Designing a nanobody against a DUF190 domain protein

The chemical problem at this site was to cover a few exposed leucines while also satisfying the glutamate, lysine, arginine and glutamine side chains around them. The surface, formed mainly by two helices and an adjoining loop, belongs to a DUF190 domain-containing protein from Gammaproteobacteria. Every structure and effect on binding described here came from a computer model's assessment of the interface, and none was measured.

Target: MKRETVSVVRIYLRESEHLLHRIEKLLREEGKVAGLTVLRAVEGFTGQGEKHSAFLLDLSLDLPLVIEFFDSPERVEQLLALLTAHFDLPHIITWSADRVSA

Starting nanobody: QVQLQESGGGLVQAGGSLRLSCAASGSTLSTYAVGWYRQAPGKQRELVAVIYKDMTSYADSVKGRFTISRDNAKNTVYLQMDSLRPEDTAVYYCNANDFRDPSLNYWGQGTQVTVSS

Structure prediction before any mutation:
Amino acid sequence: MKRETVSVVRIYLRESEHLLHRIEKLLREEGKVAGLTVLRAVEGFTGQGEKHSAFLLDLSLDLPLVIEFFDSPERVEQLLALLTAHFDLPHIITWSADRVSA
Amino acid sequence: QVQLQESGGGLVQAGGSLRLSCAASGSTLSTYAVGWYRQAPGKQRELVAVIYKDMTSYADSVKGRFTISRDNAKNTVYLQMDSLRPEDTAVYYCNANDFRDPSLNYWGQGTQVTVSS
């Protein structure tokens, strides 16, 4: 059993931003990251938008997408630097994890 | 196996310029992401700039002052450093990382840059 340190990334975006295929192409076809998953949320919000009067239907129906991938810390650092320079991605989180393999 | 050799470091006064070179032997850099990192004494190594194909990215602390570029014919990546400040003093390292193959990750030995006030 091998344990390798990886960085895991989640990019939160909305379907209406039409960024998924461009980001996925970079990560999968060009970068060949160790693993990539696209998650579609049933419900959520990511806004910092101004709240106005009590309109009952202020819920967003533009569902969030989460692009999750992982790779070595150095590859992730470089990929994130490139992604953030070329895409407007204000909602990214990362964490360290161990990849377990036989 | 790729070997990377940094050059172009030295002592320079604040406001001055230096151009670092990262020359590769053993394989072409055209398919690699090439990053410049720096490490000041007592600090962690930080990514300064990276180039991959026609995409570039810079640390906020160096945007507008540093420019990374690649000459595929010379198999060399450059870091042009302008408007240097004393806080840019560090050992600068070149890294080549092939995103398609994690075993293809190489580091140079570093070149010292010292910016005097």

Numbering runs sequentially along each chain, without an antibody numbering scheme. In the starting design, which was the first baseline, the binder's CDR2 lay across target L26, E30, L82 and H86, while CDR3 met target K32, E74, R75 and Q78. Replacements always refer to the binder.

Design 1 changed Y to L at position 52 in CDR2, and D to R at 98 and F to D at 99 in CDR3. Y52 had touched target E30 and L82, D98's backbone had hydrogen-bonded to R75, and F99 had lain against G31, R75, Q78, L79 and L82. Predicted binding was greatly improved, and this became the baseline. L52 still covered E30 and L82, R98 made little contact, and D99 moved against target K32 while keeping its backbone bond to R75. An acid plausibly suited those basic neighbors, though no replacement was tested alone.

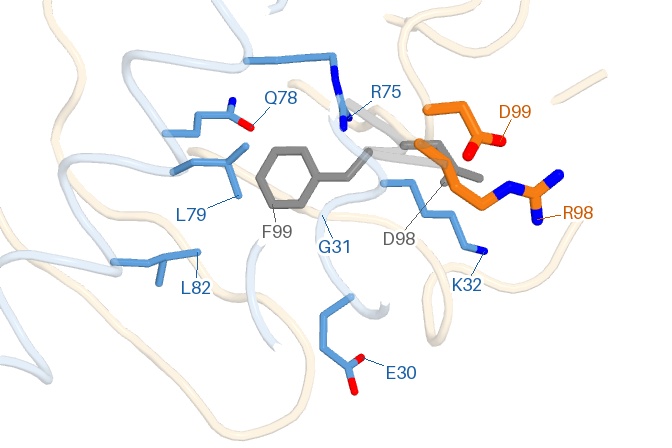
Replacements F99D and D98R near target K32, R75 and L82, with old side chains in gray, new ones in orange and target residues in blue. Dashes in these pictures mark polar contacts in a single prediction; the text goes by what most predictions agree on, which may be fewer bonds.

Design 2 changed D to T at position 99, where the aspartate had met target K32 and R75. It underperformed badly in silico. The pose shifted, threonine only grazed those residues, and binder R100 left target A34. The negative charge had probably helped seat the loop in this pose.

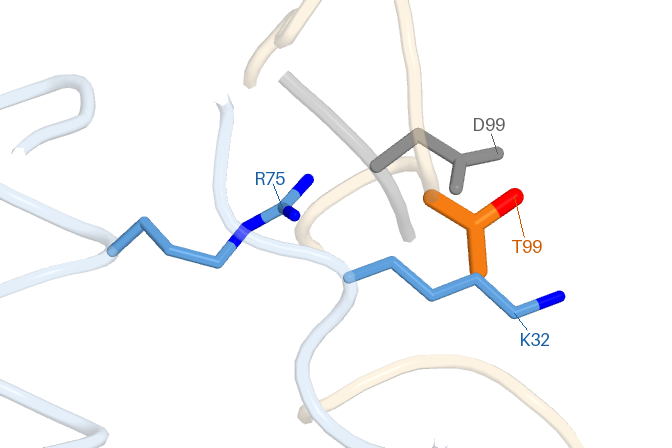
D99T beside target K32 and R75.

Design 3 changed R to S at position 100 in CDR3. The arginine had touched target A34 and D71 and formed a salt bridge with E4, but sat close to the target's R99. The design was predicted to bind more tightly and was carried forward. Serine kept the A34 contact and hydrogen-bonded to D71. Binder D99 gained a salt bridge to target K32, while binder K53 lost its own to E30. Relief of charge repulsion likely contributed.

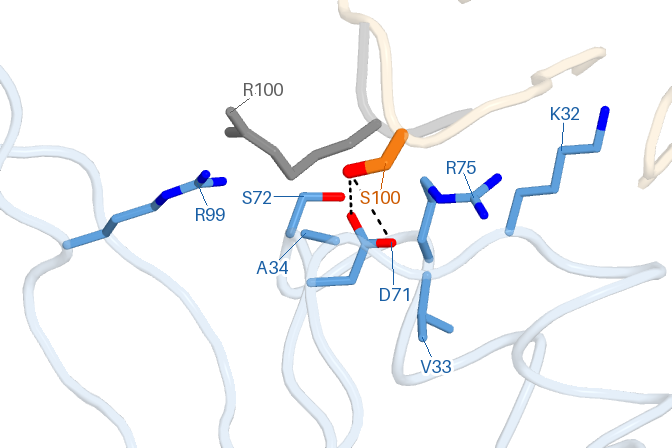
R100S with target K32, A34, D71 and R99.

Design 4 changed L to M at position 52, D to A at 99 and S to K at 100. The old residues had touched target E30 and L82, K32, and A34 and D71, respectively. Predicted binding was essentially unchanged, and the baseline stayed. The nanobody took a different pose, with M52 against target E77, Q78 and A81 and neither CDR3 replacement in steady contact, so the tie said little about the earlier pose.

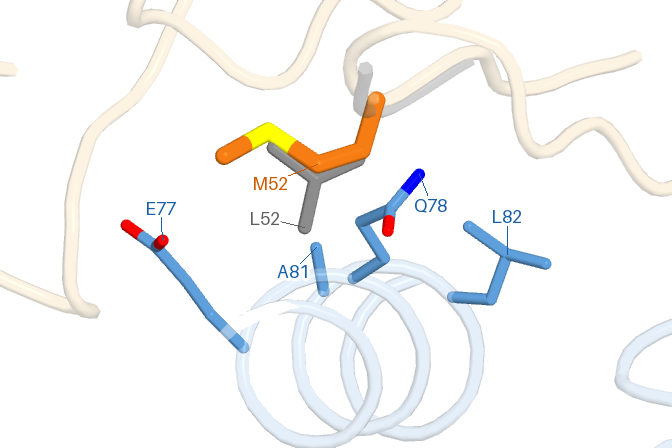
L52M near target E77, Q78 and A81, with the old binder laid onto the new pose.

Design 5 changed T to R at position 56 in CDR2, whose backbone had hydrogen-bonded to target H86. It came out level in the prediction and was not kept. Arginine made the same bond, suggesting that the main chain did the work here.

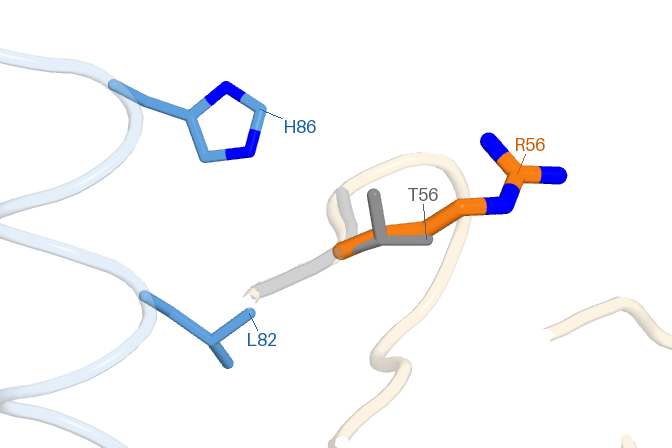
T56R beside target L82 and H86.

Design 6 changed M to Y at position 55, T to S at 56 and D to F at 99. M55, in CDR2, had covered target L26 and H86, T56 had bonded to H86, and D99 had paired with K32. Together these were predicted to weaken binding sharply. In a different pose, Y55 bonded to target R75, S56 brushed E30, and F99 lay on L80 and T84. Giving up contacts at both ends of the site may have unseated the nanobody.

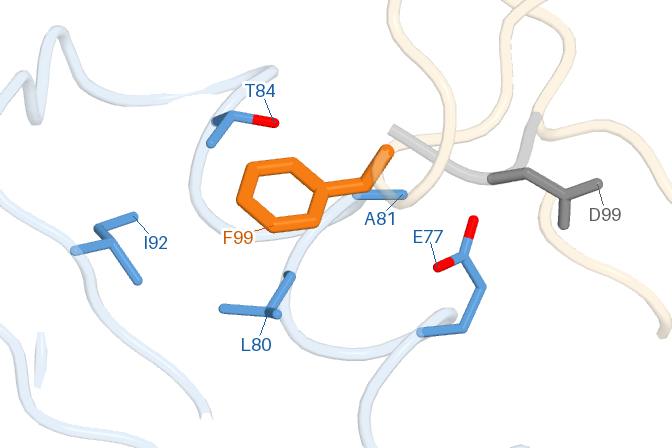
D99F near target E77, L80 and T84, with the old binder laid onto the new pose.

Design 7 changed M to H at position 55, T to Y at 56 and S to V at 57, all in CDR2. The first two had engaged target L26 and H86, while S57 had rested on A81 and L82 and hydrogen-bonded to the A81 backbone. The design fell far behind in the prediction. No reliable pose emerged, leaving the cause uncertain, although valine has no hydroxyl to offer.

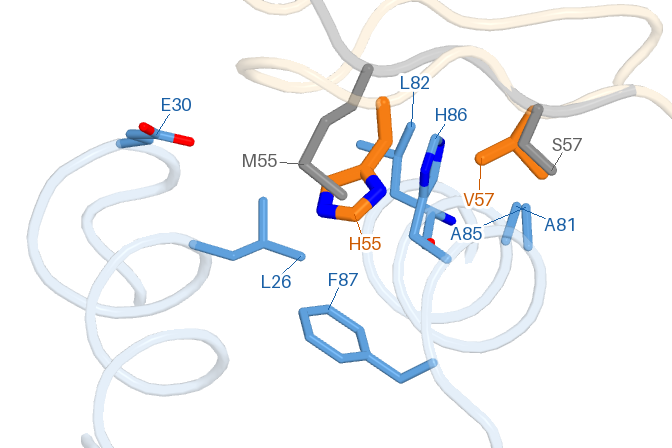
M55H and S57V near target L26, A81, L82 and H86, with the variant laid onto the earlier design's pose.

Design 8 changed only S to P at position 57, the serine that had bonded to target A81. It was predicted to bind far more weakly. Proline still touched A81 and L82 but lost that bond, and binder T56 and N95 lost theirs to target H86 and Q78. New bonds elsewhere did not compensate. With neither a hydroxyl nor a backbone NH, proline probably disturbed the seating of CDR2.

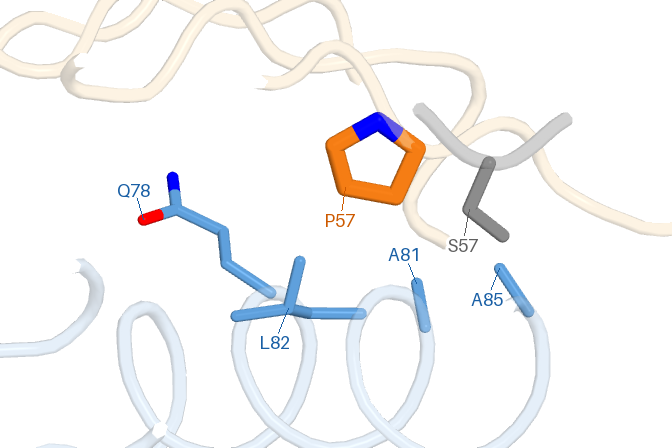
S57P against target A81 and L82.

Design 9 changed N to D at position 97, D to F at 99 and S to R at 100, all in CDR3. N97 had hydrogen-bonded to target R75 and Q78, D99 had paired with K32, and S100 had met A34 and D71. Predicted binding was greatly reduced, and the model could not place the nanobody with confidence. Undoing the earlier charge changes at 99 and 100 was one possible cause.

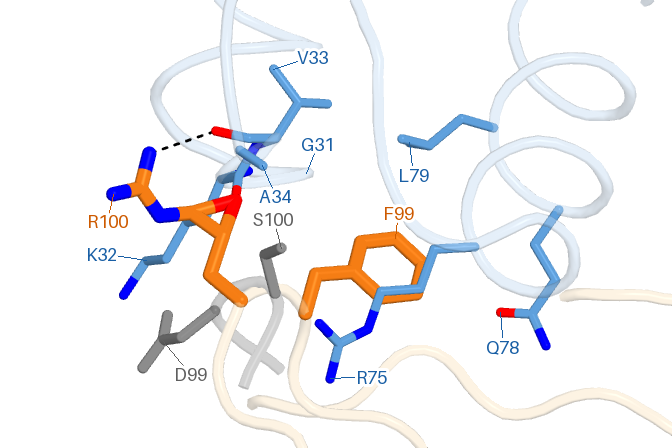
S100R and D99F near target K32, A34 and R75.

Design 10 changed K to N at position 53, N to T at 97 and S to K at 100. K53, in CDR2, had rested on target E30, N97 had bonded to R75 and Q78, and S100 had met A34 and D71. This combination strongly underperformed in silico. N53 bonded to E30 and T97 kept both partners, but K100 found no steady contact. Binder D99 lost its salt bridge and approached target D71, so repulsion between the acids may have hurt.

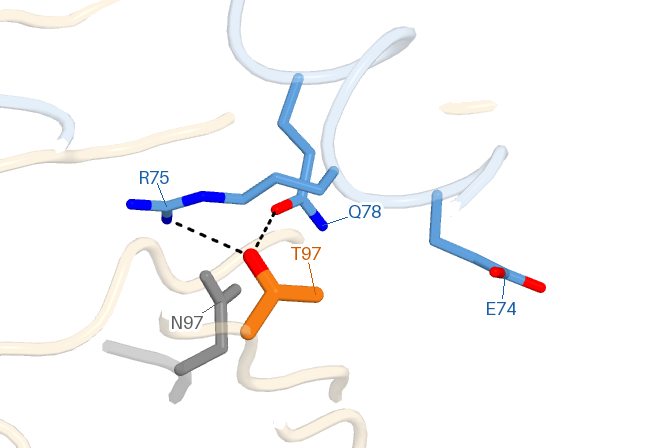
N97T with target E74, R75 and Q78.

Design 11 changed K to Y at position 53, S to H at 100 and S to G at 103. K53 had touched target E30 and S100 had met A34 and D71, whereas S103, in CDR3, had no steady partner. The design came out ahead in the prediction and became the baseline. Y53 lay on E30, while H100 kept A34 and made a backbone-to-backbone hydrogen bond with target K32. Binder D99 still touched K32 without the salt bridge, and G103 remained out of contact. The backbone bond may have steadied CDR3, but the credit could not be divided.

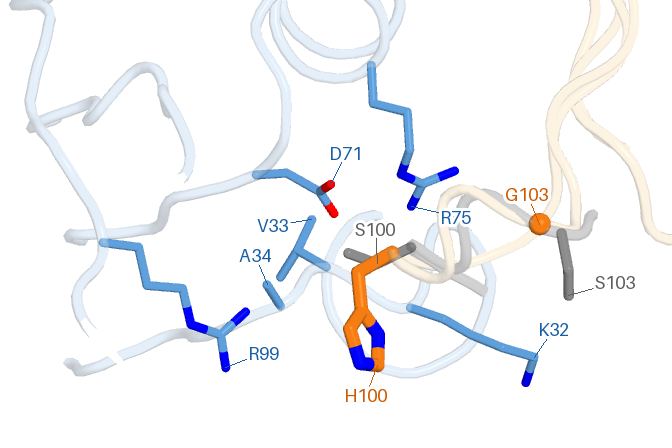
S100H and S103G, with target K32, A34 and D71 drawn.

Design 12 changed G to A at position 35 in CDR1, Y to L at 53 and N to D at 95 in CDR3. G35 had grazed target Q78, Y53 had covered E30, and N95 had hydrogen-bonded to Q78. Predicted binding was reduced. A35 pressed on Q78, and L53 and D95 kept their predecessors' partners, but binder N97 lost its bonds to R75 and Q78. Added bulk or charge around the glutamine may have upset this network.

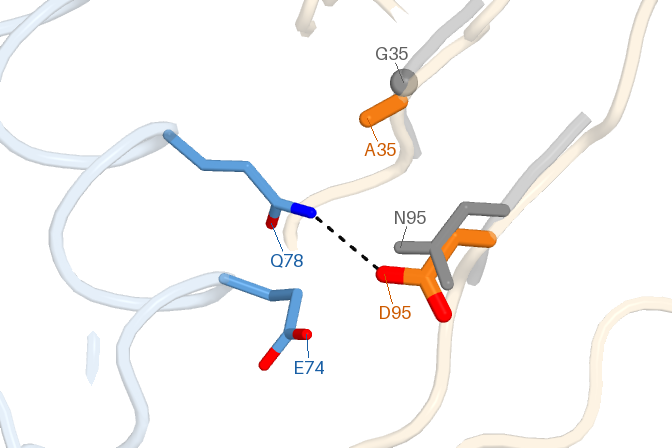
N95D and G35A near target E74 and Q78.

Design 13 changed Y to T at position 53, M to S at 55 and R to T at 98. Y53 had covered target E30, M55 had spanned L26 and H86, and R98 had only brushed R75. The design was predicted to bind much more weakly. T53 scarcely reached E30, S55 lost L26, and T98 stayed peripheral. Binder D99 and H100 also lost their holds on target R75 and A34. The shorter CDR2 side chains probably buried too little surface.

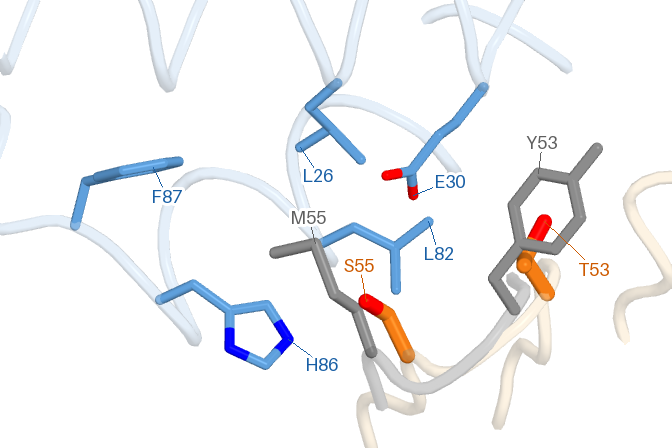
M55S and Y53T near target L26, E30 and H86.

Design 14 changed A to S at position 33 in CDR1, where alanine had lightly touched target Q78. It came out behind in the prediction. Serine gained a hydrogen bond to Q78 and binder Y37 gained one to E77, but binder R45 lost its salt bridge to E74. The glutamine already had polar partners, so another perhaps cost more in rearrangement than it returned.

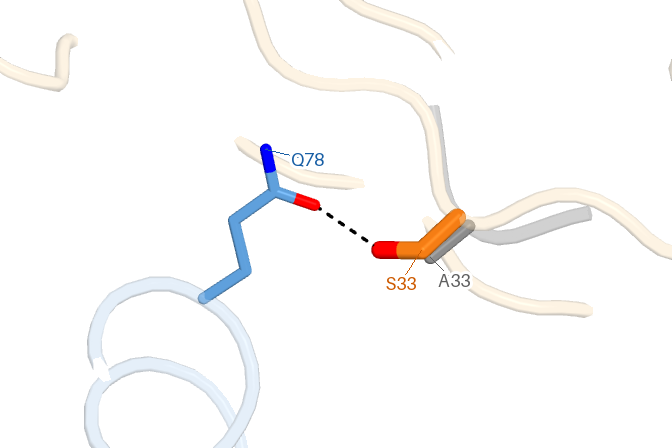
A33S beside target Q78.

Design 15 changed G to Y at position 35, S to I at 57 and H to N at 100. G35 had skimmed target Q78, S57 had bonded to A81, and H100 had held K32 and A34. Predicted binding dropped steeply, with no trustworthy pose. Crowding at 35 and the lost hydroxyl at 57 were both plausible causes.

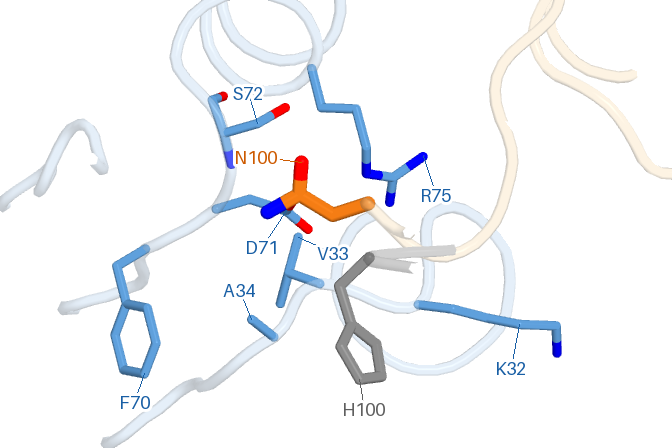
H100N near target K32, A34 and D71, with the variant laid onto the earlier design's pose.

Design 16 changed N to A at position 95, where the amide had hydrogen-bonded to target Q78. This single replacement was predicted to weaken binding greatly. Alanine hardly reached Q78, and the salt bridge from binder R45 to target E74 disappeared. The pairing of the amides appeared to be an important anchor.

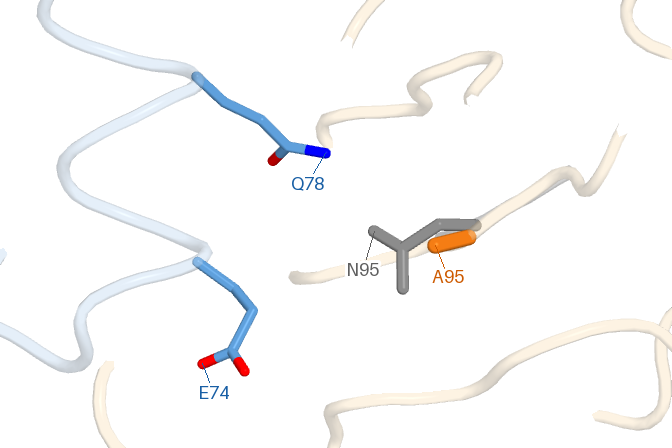
N95A with target E74 and Q78.

Design 17 changed V to L at position 50 in CDR2, N to Y at 97 and H to N at 100. V50 had touched target Q78 and L82, N97 had bonded to R75 and Q78, and H100 had held K32 and A34. It underperformed in silico. L50 kept its contacts, Y97 bonded to target S72 and R75 but not Q78, and N100 lost the backbone bond to K32. Binder D99 regained its salt bridge, but framework R45 and L47 lost contact and binder D54 neared target E30. The larger residues may have tilted the nanobody.

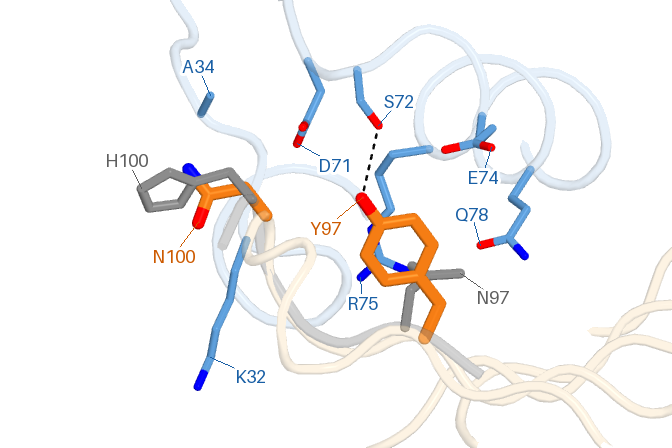
H100N and N97Y near target K32, S72, R75 and Q78.

Design 18 changed V to I at position 50, L to K at 52 and Y to F at 53. V50 and L52 had shared target L82, and L52 and Y53 had shared E30. The design came out far behind in the prediction and had no dependable pose. A charge placed against L82 seemed the likeliest problem, though it was not isolated.

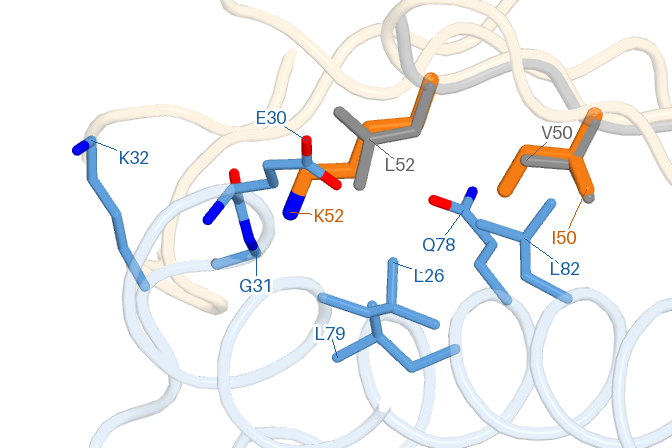
L52K and V50I near target E30, Q78 and L82, with the variant laid onto the earlier design's pose.

Design 19 changed A to V at position 33, G to R at 35 and V to L at 50. All three old residues had bordered target Q78, and V50 had also touched L82. Predicted binding was much reduced, and the pose was again uncertain. Enlarging them together probably left the glutamine too little room.

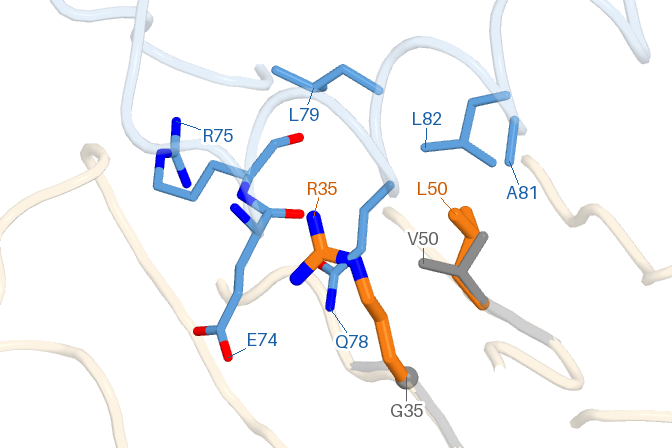
V50L and G35R near target Q78 and L82, with the variant laid onto the earlier design's pose.

The best overall was design 11, which had a confidently modelled interface and was predicted to bind far more tightly than the start. It carried L52, Y53, R98, D99, H100 and G103 in place of the starting residues.

Final nanobody: QVQLQESGGGLVQAGGSLRLSCAASGSTLSTYAVGWYRQAPGKQRELVAVILYDMTSYADSVKGRFTISRDNAKNTVYLQMDSLRPEDTAVYYCNANRDHDPGLNYWGQGTQVTVSS

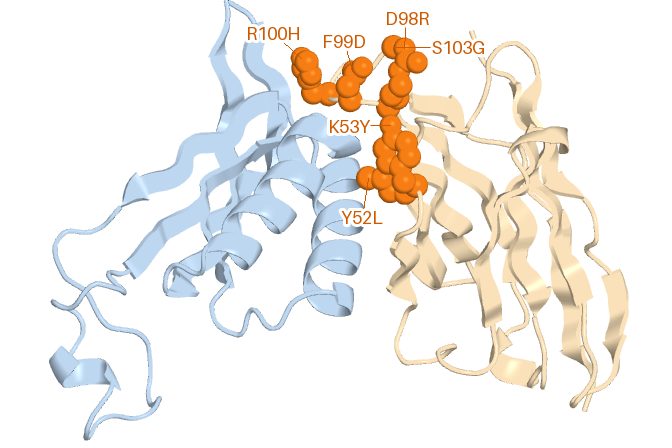
The whole final complex, with the target in pale blue, the binder in pale orange and side chains that differ from the start as orange spheres.

For this target, the predictions favored a nonpolar CDR2 surface, with binder V50 and L52 on target L82, M55 reaching L26 and H86, and Y53 lying over E30. They favored serine at binder position 57 for its bond to the A81 backbone, while 56 worked through its main chain and tolerated arginine. Target Q78 was best served by hydrogen bonds from binder Y37, N95 and N97, with A33 and G35 left small and framework R45 paired with target E74. At the basic edge formed by target K32 and R75, the preference was for aspartate at binder position 99, followed by serine or histidine at 100 against A34.

The predictions argued against removing the hydroxyl at 57, the amide at 95 or the acid at 99, and against arginine or lysine at 100. Crowding target Q78 and shortening the side chains at 53 and 55 also looked unfavorable, although that evidence came only from combined replacements.